# Reading an antibody interface with RsfS, edit by edit

Our target was RsfS, the ribosomal silencing factor from Acidimicrobiia. The site on it combined a largely hydrophobic patch of strands with neighboring loops and a helical stretch. The binder was an antibody Fv, and we will compare its variants in order. All structures and effects came from computation, and none from experiment.

The target sequence: MASVRQASPVSSGVHALQPSPTDTGAEVPPLVQAAVDGAAEMSAERIVALDVGDVLAITDWFIIASAPNARRVRRIAELMEAHVKAAGGPGPLRTEGLDEAHWVLLDFGEFVAHIFHEPSREYYDLERLWSDVPRREFG

The starting Fv: VH: QVQLQESGPGLVKPSQTLSLTCSFSGFSLDTSGVGVGWIRQPSGKGLEWLAHIYWYDKKFYNPSLKSRLTISKDTSKNQVSLKITSVTAADTAVYFCAHSNIFEPEKYYWGQGTLVTVSS VL: DIQMTQSTSSLSASVGDRVTITCRASQSIGKRLNWYQQKPGKAVKLLIYYADNLASGVPSRFSGSGSGTDYTLTISSLQQEDFATYFCQQVRSLPYTFGQGTKLEIK

Predicted complex (target, then binder):
Amino acid sequence: MASVRQASPVSSGVHALQPSPTDTGAEVPPLVQAAVDGAAEMSAERIVALDVGDVLAITDWFIIASAPNARRVRRIAELMEAHVKAAGGPGPLRTEGLDEAHWVLLDFGEFVAHIFHEPSREYYDLERLWSDVPRREFG
Amino acid sequence: QVQLQESGPGLVKPSQTLSLTCSFSGFSLDTSGVGVGWIRQPSGKGLEWLAHIYWYDKKFYNPSLKSRLTISKDTSKNQVSLKITSVTAADTAVYFCAHSNIFEPEKYYWGQGTLVTVSS
Amino acid sequence: DIQMTQSTSSLSASVGDRVTITCRASQSIGKRLNWYQQKPGKAVKLLIYYADNLASGVPSRFSGSGSGTDYTLTISSLQQEDFATYFCQQVRSLPYTFGQGTKLEIK
Repeated sequence: MASVRQASPVSSGVHALQPSPTDTGAEVPPLVQAAVDGAAEMSAERIVALDVGDVLAITDWFIIASAPNARRVRRIAELMEAHVKAAGGPGPLRTEGLDEAHWVLLDFGEFVAHIFHEPSREYYDLERLWSDVPRREFG
Repeated sequence: QVQLQESGPGLVKPSQTLSLTCSFSGFSLDTSGVGVGWIRQPSGKGLEWLAHIYWYDKKFYNPSLKSRLTISKDTSKNQVSLKITSVTAADTAVYFCAHSNIFEPEKYYWGQGTLVTVSS
Repeated sequence: DIQMTQSTSSLSASVGDRVTITCRASQSIGKRLNWYQQKPGKAVKLLIYYADNLASGVPSRFSGSGSGTDYTLTISSLQQEDFATYFCQQVRSLPYTFGQGTKLEIK
């Protein structure tokens, strides 16, 4: 795996601004809801689901969430995986970033979960790249 | 360092099948988000996207060419292949393969291309 | 299919000039537009993604802008190595179509 997280600095200082929730997409699929529930159990911050299937042909949903420290980031990943399994879904096809826990990626195939250490979420600003897709916010 | 190199037959006769190979290094096609695509450029003309294959073997084709195209991968050899059946002179072009990652849109690397001429 | 139009096929310019290249989509593409540089004998290079973000390793004299259907690539102070063909590509929906290209030539 080559090191590829060398993007230019993204906006900062405005991450405290909360966007108004807009439920513009269809209800999330059951396995996406299970993953969200796992993240919520570990008090993940700003849990959002992005309906990316019309733009990205390869996967249907992103889940984005964050936590204030690496330990919580890892626990969120564990709970998301556990909840998806309990709902009859698969384990992740691939997990990336778990050791550093700055940006953890859980690839479930039909959806991908992104769990950030909070400063990294603001630094990468991944959501800006998908601001034109329907979204659901959870808590 | 991501590197991609196309190889192909150079010259193909009309009605035959054109087979192209993209050999790459610096990434695995099993890495989440990773895809390899094919693009072509006829001489003096614009670029045409042909097909993409992604990390769990999901494949997408240009609808205008879909019936003639087959993309496949061999992860153990770090290769992606494209076949185009029933070629005509209109298929004469430089063929490029390219690497992308949907989670890292700032990086999109192309090979240098290989010329294929369809002629009798 | 979404058609991409680059209304200018070639431009003549001198080193140091500010150059603007335009691209229009046949329908809104939500800033899902890439800009590429093509030079003979070299691999095609991504310059701009998502309409206005610099790709890795691209000099800051390149910038992109636009939304909806109208997009531009700007080179703020042209360098000798910038003489090339530039093309846009929409990445909103399949098939991912390209503009026909704009060749930037020495005046």

I will mark binder residues HC for heavy chain or LC for light chain, so any residue without a prefix is the target's. Numbering is sequential along each chain, with no antibody scheme applied. Each round began from the best design so far, which I call the baseline.

## Round 1: LC Y50A

Let us begin in CDR-L2, where LC Y50A cut a tyrosine back to alanine. The tyrosine had rested against L129 and made hydrogen bonds to S131 and the backbone of R128.

The bottom line was far poorer predicted binding, so the starting design remained the baseline. The variant could not be placed on the target with confidence, leaving no new contacts to read. Most likely, a methyl group could not replace the broad ring lying against the target's helix.

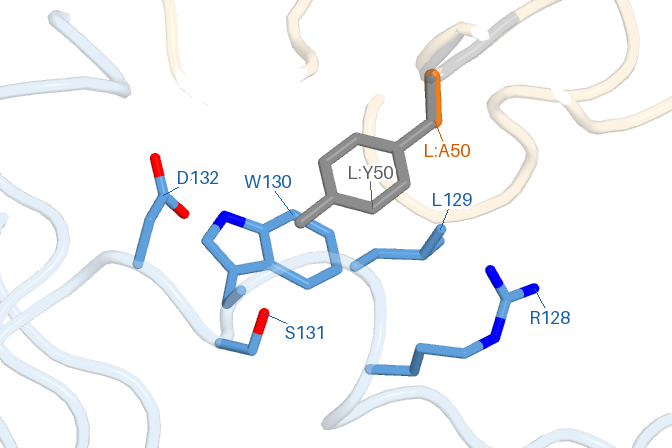
LC Y50A overlaid on the baseline's pose near target R128, L129 and S131, with the old side chain gray, the new one orange and target residues blue. The close-ups each come from a single predicted structure, whose polar contacts are dashed; the text follows the consensus of the predictions, so the two can differ.

## Round 2: HC E104L

Now to CDR-H3. HC E104L put leucine in place of a glutamate that had no consistent contact with the target.

For this binder, the edit was predicted to help, and it became part of the baseline. The leucine settled against W103 and Y124. Elsewhere, LC Y50 gained a hydrogen bond to D132, while HC Y56 lost one to the backbone of I58. Burying a charge is costly, so the aromatic patch probably suited leucine better than glutamate.

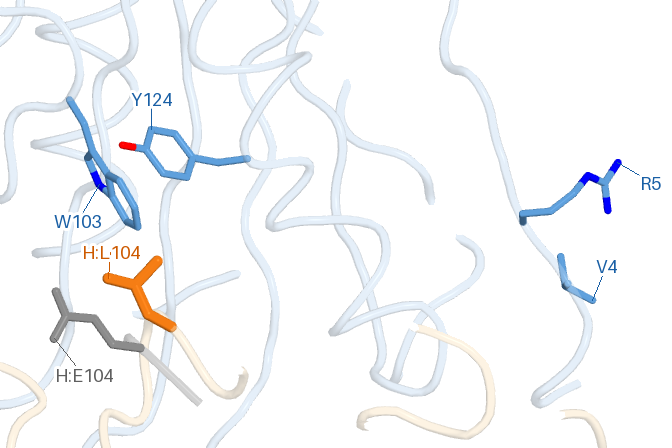
HC E104L, shown with target W103 and Y124.

## Round 3: HC K58Y/LC R32F

Here two positive residues became aromatic. HC K58, in CDR-H2, had leaned on I58. LC R32, in CDR-L1, had touched V55 and W130, hydrogen-bonded to the backbone of L129 and formed a salt bridge with D132.

The computed effect on binding was strongly unfavorable, and the baseline stood. No reliable pose emerged. Phenylalanine can supply neither the salt bridge nor the side-chain hydrogen bond, which made the LC edit a natural suspect, but the pair did not separate the two effects.

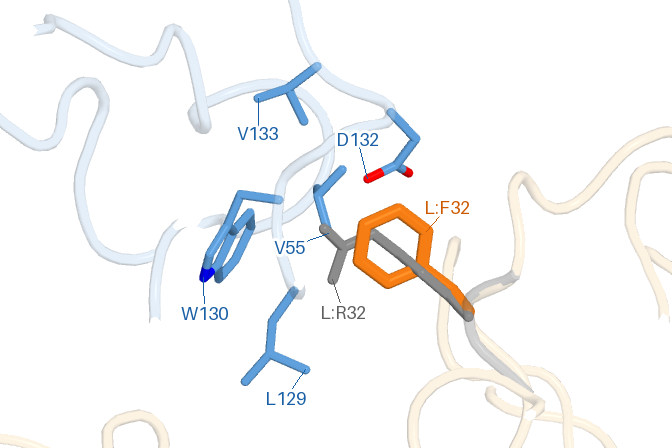
LC R32F overlaid on the baseline's pose, with target V55, L129, W130 and D132.

## Round 4: HC I102V/LC K31I

This pair shortened an isoleucine in CDR-H3 and removed a charge from CDR-L1. HC I102 had rested on L56, and LC K31 had sat near R128, another positive residue.

The bottom line here was improved predicted binding, and both edits were carried forward. HC V102 still met L56, while LC I31 only grazed L129 and D132. LC Y50 lost its hydrogen bonds to S131 and D132. Relief of charge repulsion was a plausible reason for the gain, although neither edit was tested alone.

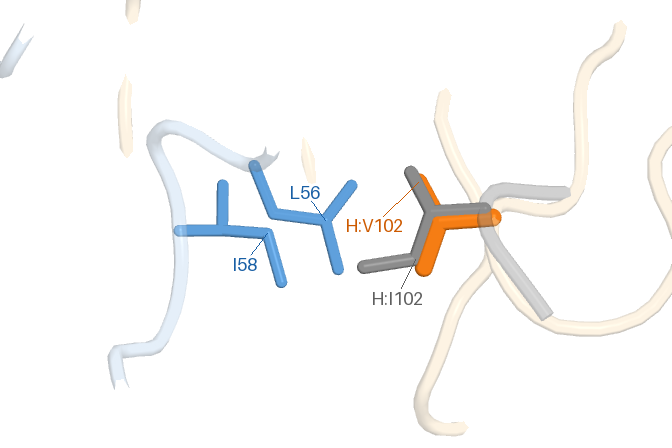
HC I102V with target L56 and I58, the old binder overlaid on the new pose.

## Round 5: LC S28V

Staying in CDR-L1, LC S28V exchanged a small polar residue for a branched hydrophobic one. The serine had made no lasting contact with the target.

For this binder, the edit was modelled as neutral for binding, and it was not kept. Valine found no steady partner either, so the position probably lay too far out for this change to matter.

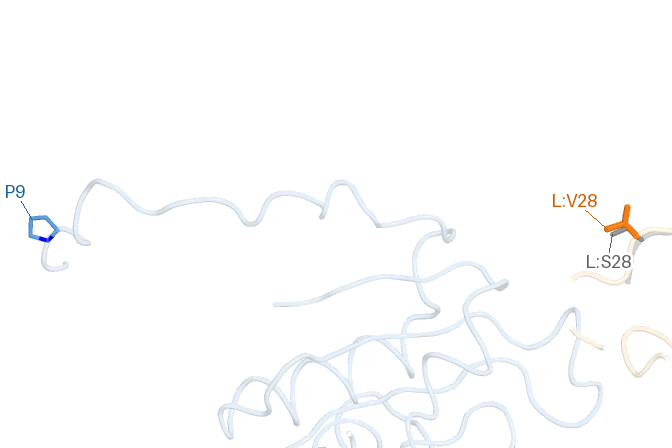
LC S28V, shown with target P9.

## Round 6: LC R92F

In CDR-L3, LC R92F replaced an arginine that had done two jobs: lying against V55 and hydrogen-bonding to the backbone of D54.

The predicted effect on binding was unfavorable, so the arginine stayed. Phenylalanine preserved the V55 contact but lost the hydrogen bond. I would infer that this edge of the target loop needed a polar partner for its backbone as well as a surface to cover its side chains.

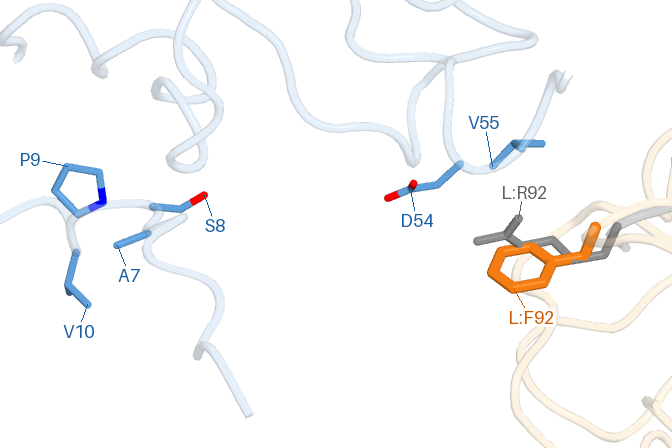
LC R92F, shown with target D54 and V55.

## Round 7: HC W55S

Over in CDR-H2, HC W55S traded the largest side chain for one of the smallest. The tryptophan had pressed against I58 and donated a hydrogen bond to D107.

The bottom line was better computed binding, and the serine joined the baseline. It made no steady target contact, and neighboring HC Y56 lost both its packing and its hydrogen bond with D107. The contacts alone did not explain the gain. Perhaps the bulky ring had crowded the loop, but that is conjecture.

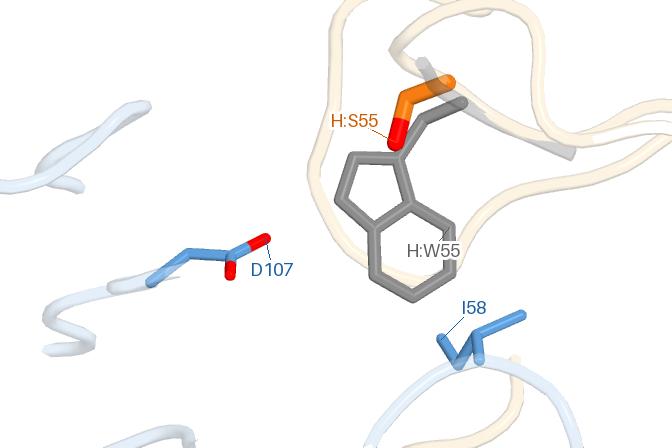
HC W55S, shown with target I58 and D107.

## Round 8: LC L94I

LC L94I moved the branch point of a CDR-L3 side chain without changing its size. The leucine had only brushed A57.

For this binder, predicted binding was about the same, and the baseline kept its leucine. Isoleucine touched A57 just as lightly. So marginal a contact probably offered little to distinguish the two isomers.

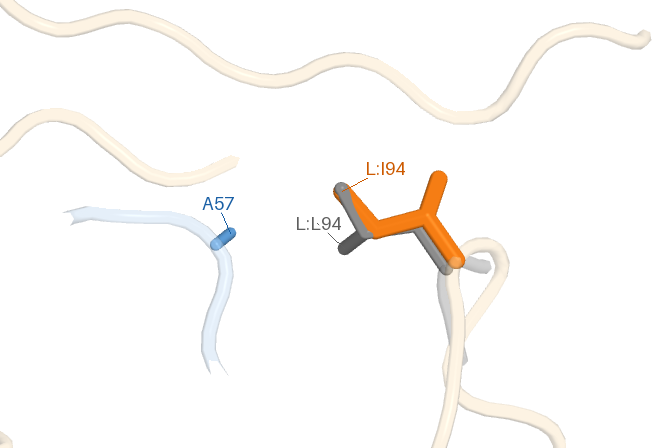
LC L94I, shown with target A57.

## Round 9: HC S32N/LC Y96T

This round enlarged a CDR-H1 residue and shrank one in CDR-L3. HC S32 had nestled against D107 and hydrogen-bonded to it, with a backbone hydrogen bond to E96 as well. LC Y96 had made glancing contact with A57.

The modelled effect on binding was sharply unfavorable, and neither edit was retained. HC N32 kept the backbone bond and lay against R94, L105 and D107, but the hydrogen bond to D107 was gone. LC T96 just reached L56. The lost bond may have mattered, or the tyrosine may have supported the binder's own loops. Notice that touching more residues did not ensure a better prediction.

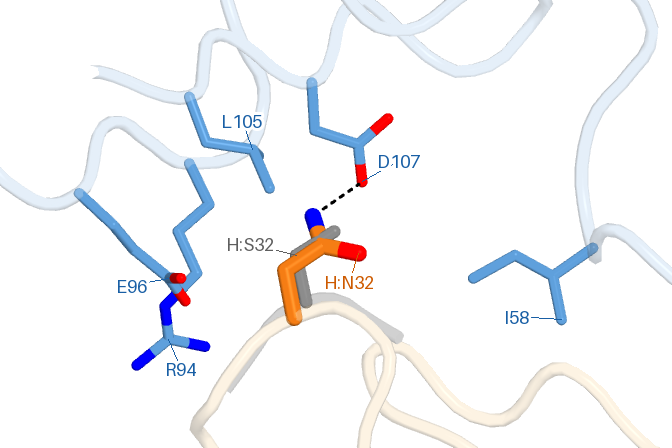
HC S32N, shown with target R94, E96, L105 and D107.

## Round 10: HC Y56W/LC I31W

Next, tryptophan went into both CDR-H2 and CDR-L1. In the baseline, HC Y56 rested on L93, and LC I31 skimmed L129 and D132.

The upshot was poorer predicted binding, with no change of baseline. HC W56 still met L93, while LC W31 pressed against D132. One possible cost was a large ring crowding the aspartate that paired with LC R32, though either edit could have been responsible.

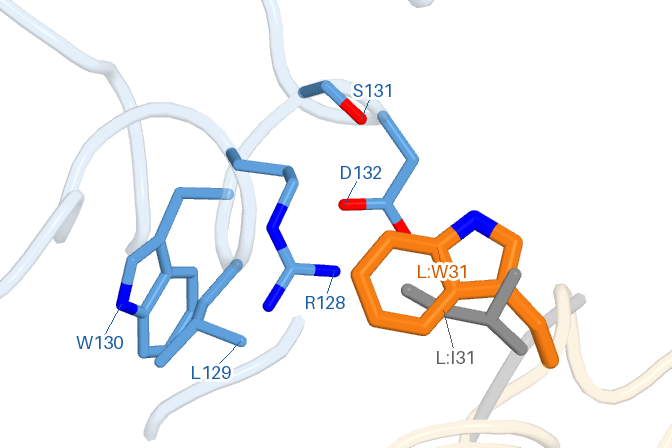
LC I31W with target R128, L129 and D132, the old binder overlaid on the new pose.

## Round 11: LC V91Y

Back in CDR-L3, LC V91Y introduced an aromatic ring where a valine had scarcely reached V55.

For this binder, the edit was predicted to hinder binding severely, and it was dropped. The tyrosine also scarcely reached V55, and LC I31 gained firmer contact with L129. Those contacts did not account for the loss. The ring may have fitted poorly among the antibody's own loops.

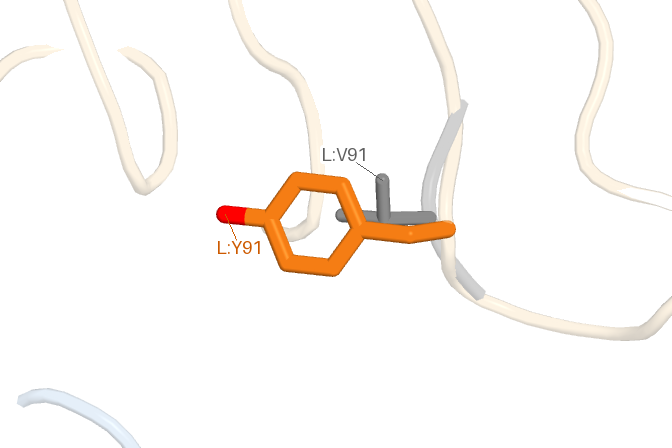
LC V91Y, with the old binder overlaid on the new pose and no target residue near enough to draw.

## Round 12: HC Y56T/LC Y50R

Two tyrosines changed together here. HC Y56, in CDR-H2, had lain against L93, and LC Y50, in CDR-L2, against L129.

The computed effect on binding was heavily unfavorable, so both tyrosines stayed. HC T56 had no stable contact. LC R50 still touched L129 and added hydrogen bonds to the backbones of Y124 and D125, while LC I31 gained packing against R128 and L129.

Along the target's loop, HC K58 moved its hydrogen bond from the backbone of I58 to that of A57, HC F60 lost contact with I58, and LC R92 lost its bond to D54. Gains at the helix apparently failed to offset losses elsewhere, though we cannot divide the blame between the edits.

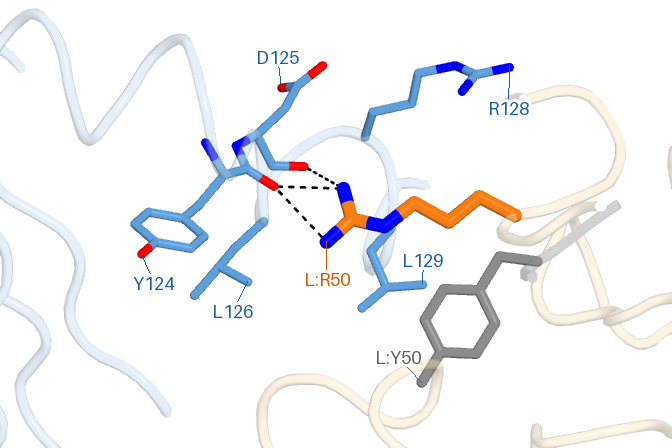
LC Y50R with target Y124, D125 and L129, the old binder overlaid on the new pose.

## Round 13: HC F103V

HC F103V made a CDR-H3 side chain smaller while keeping it hydrophobic. The phenylalanine had sat among F62, W103, L105, V112 and H114 on the target's strands.

The bottom line was weaker predicted binding, and the baseline held. Valine reached only W103 and H114. HC S32 picked up contact with L105, but HC L104 lost Y124. Hydrophobic character alone seemed insufficient, probably because the patch needed the ring's reach and volume.

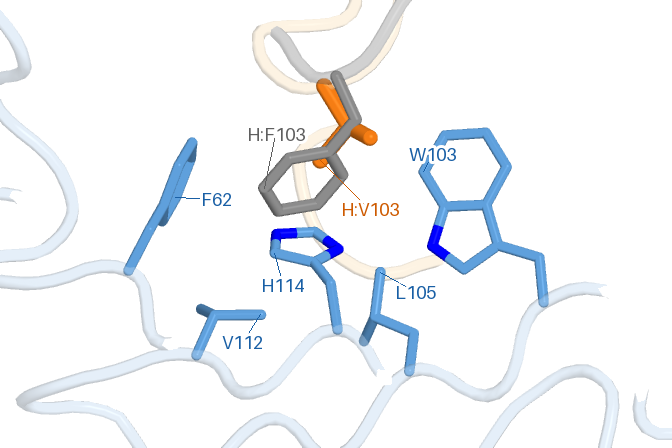
HC F103V, shown with target F62, W103, L105, V112 and H114.

## Round 14: HC Y108E

Farther along CDR-H3, HC Y108E placed a negative charge where a tyrosine had had no regular target partner.

For this binder, the edit was computed to be roughly neutral for binding, and it was not adopted. Glutamate had no regular partner either, although the pose shifted and HC L104 lost contact with Y124. The position presumably contributed little directly.

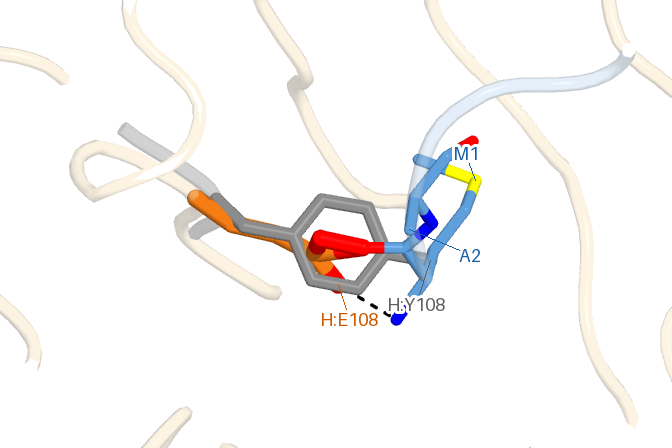
HC Y108E with target M1 and A2, the old binder overlaid on the new pose.

## Round 15: HC Y54V/Y56E

These edits replaced two CDR-H2 tyrosines with valine and glutamate. HC Y54 had leaned on I58, and HC Y56 on L93.

The predicted effect on binding was unfavorable, and neither was kept. HC V54 still touched I58, and HC S55 gained a backbone hydrogen bond to R94. HC E56, however, gave up L93 and sat close to the negative D107. Repulsion and lost packing were likely costs, though the smaller valine may also have contributed.

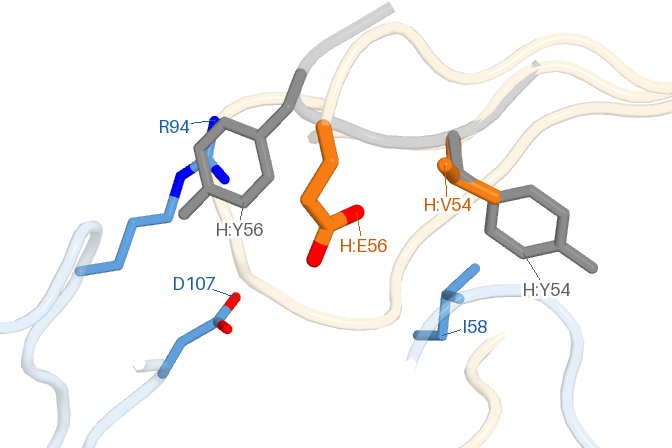
HC Y54V/Y56E with target I58, R94 and D107, the old binder overlaid on the new pose.

## The resulting design

The best design overall was the one from round 7, carrying HC W55S/I102V/E104L and LC K31I. Its predicted binding was far better than that of the starting Fv, and its interface was modelled with confidence.

Its sequence: VH: QVQLQESGPGLVKPSQTLSLTCSFSGFSLDTSGVGVGWIRQPSGKGLEWLAHIYSYDKKFYNPSLKSRLTISKDTSKNQVSLKITSVTAADTAVYFCAHSNVFLPEKYYWGQGTLVTVSS VL: DIQMTQSTSSLSASVGDRVTITCRASQSIGIRLNWYQQKPGKAVKLLIYYADNLASGVPSRFSGSGSGTDYTLTISSLQQEDFATYFCQQVRSLPYTFGQGTKLEIK

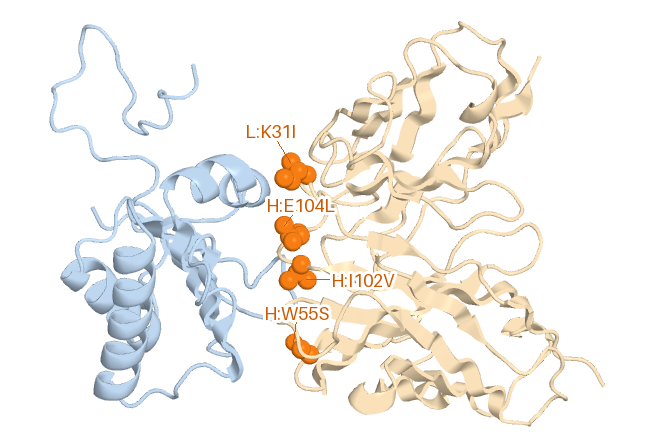
The whole final complex, with the target pale blue, the binder pale orange and the side chains changed from the start as orange spheres.

## What this target wanted from a binder

So what should you take away? On the strands, the predictions favored a large aromatic at HC 103, reaching across F62, W103, L105, V112 and H114. Beside it, they preferred hydrophobic leucine to glutamate at HC 104, against W103 and Y124. At the helix, they favored tyrosine at LC 50, covering L129 together with LC Y49 and HC P105.

Along the target's loop, the favored design covered L56, A57 and I58 with HC Y54, HC K58, HC F60 and HC V102, while arginine at LC 92 bonded to the backbone of D54. It also kept arginine at LC 32 for D132, serine at HC 32 for D107 and tyrosine at HC 56 for L93, although the evidence for those three came only from paired edits.

The predictions favored restraint in size elsewhere: serine over tryptophan at HC 55, and valine over tyrosine at LC 91. More tentatively, they argued against a positive or very bulky residue at LC 31, near R128, and a negative one at HC 56, near D107. In short, they favored keeping the aromatic and polar anchors while avoiding excess bulk and like charges around them.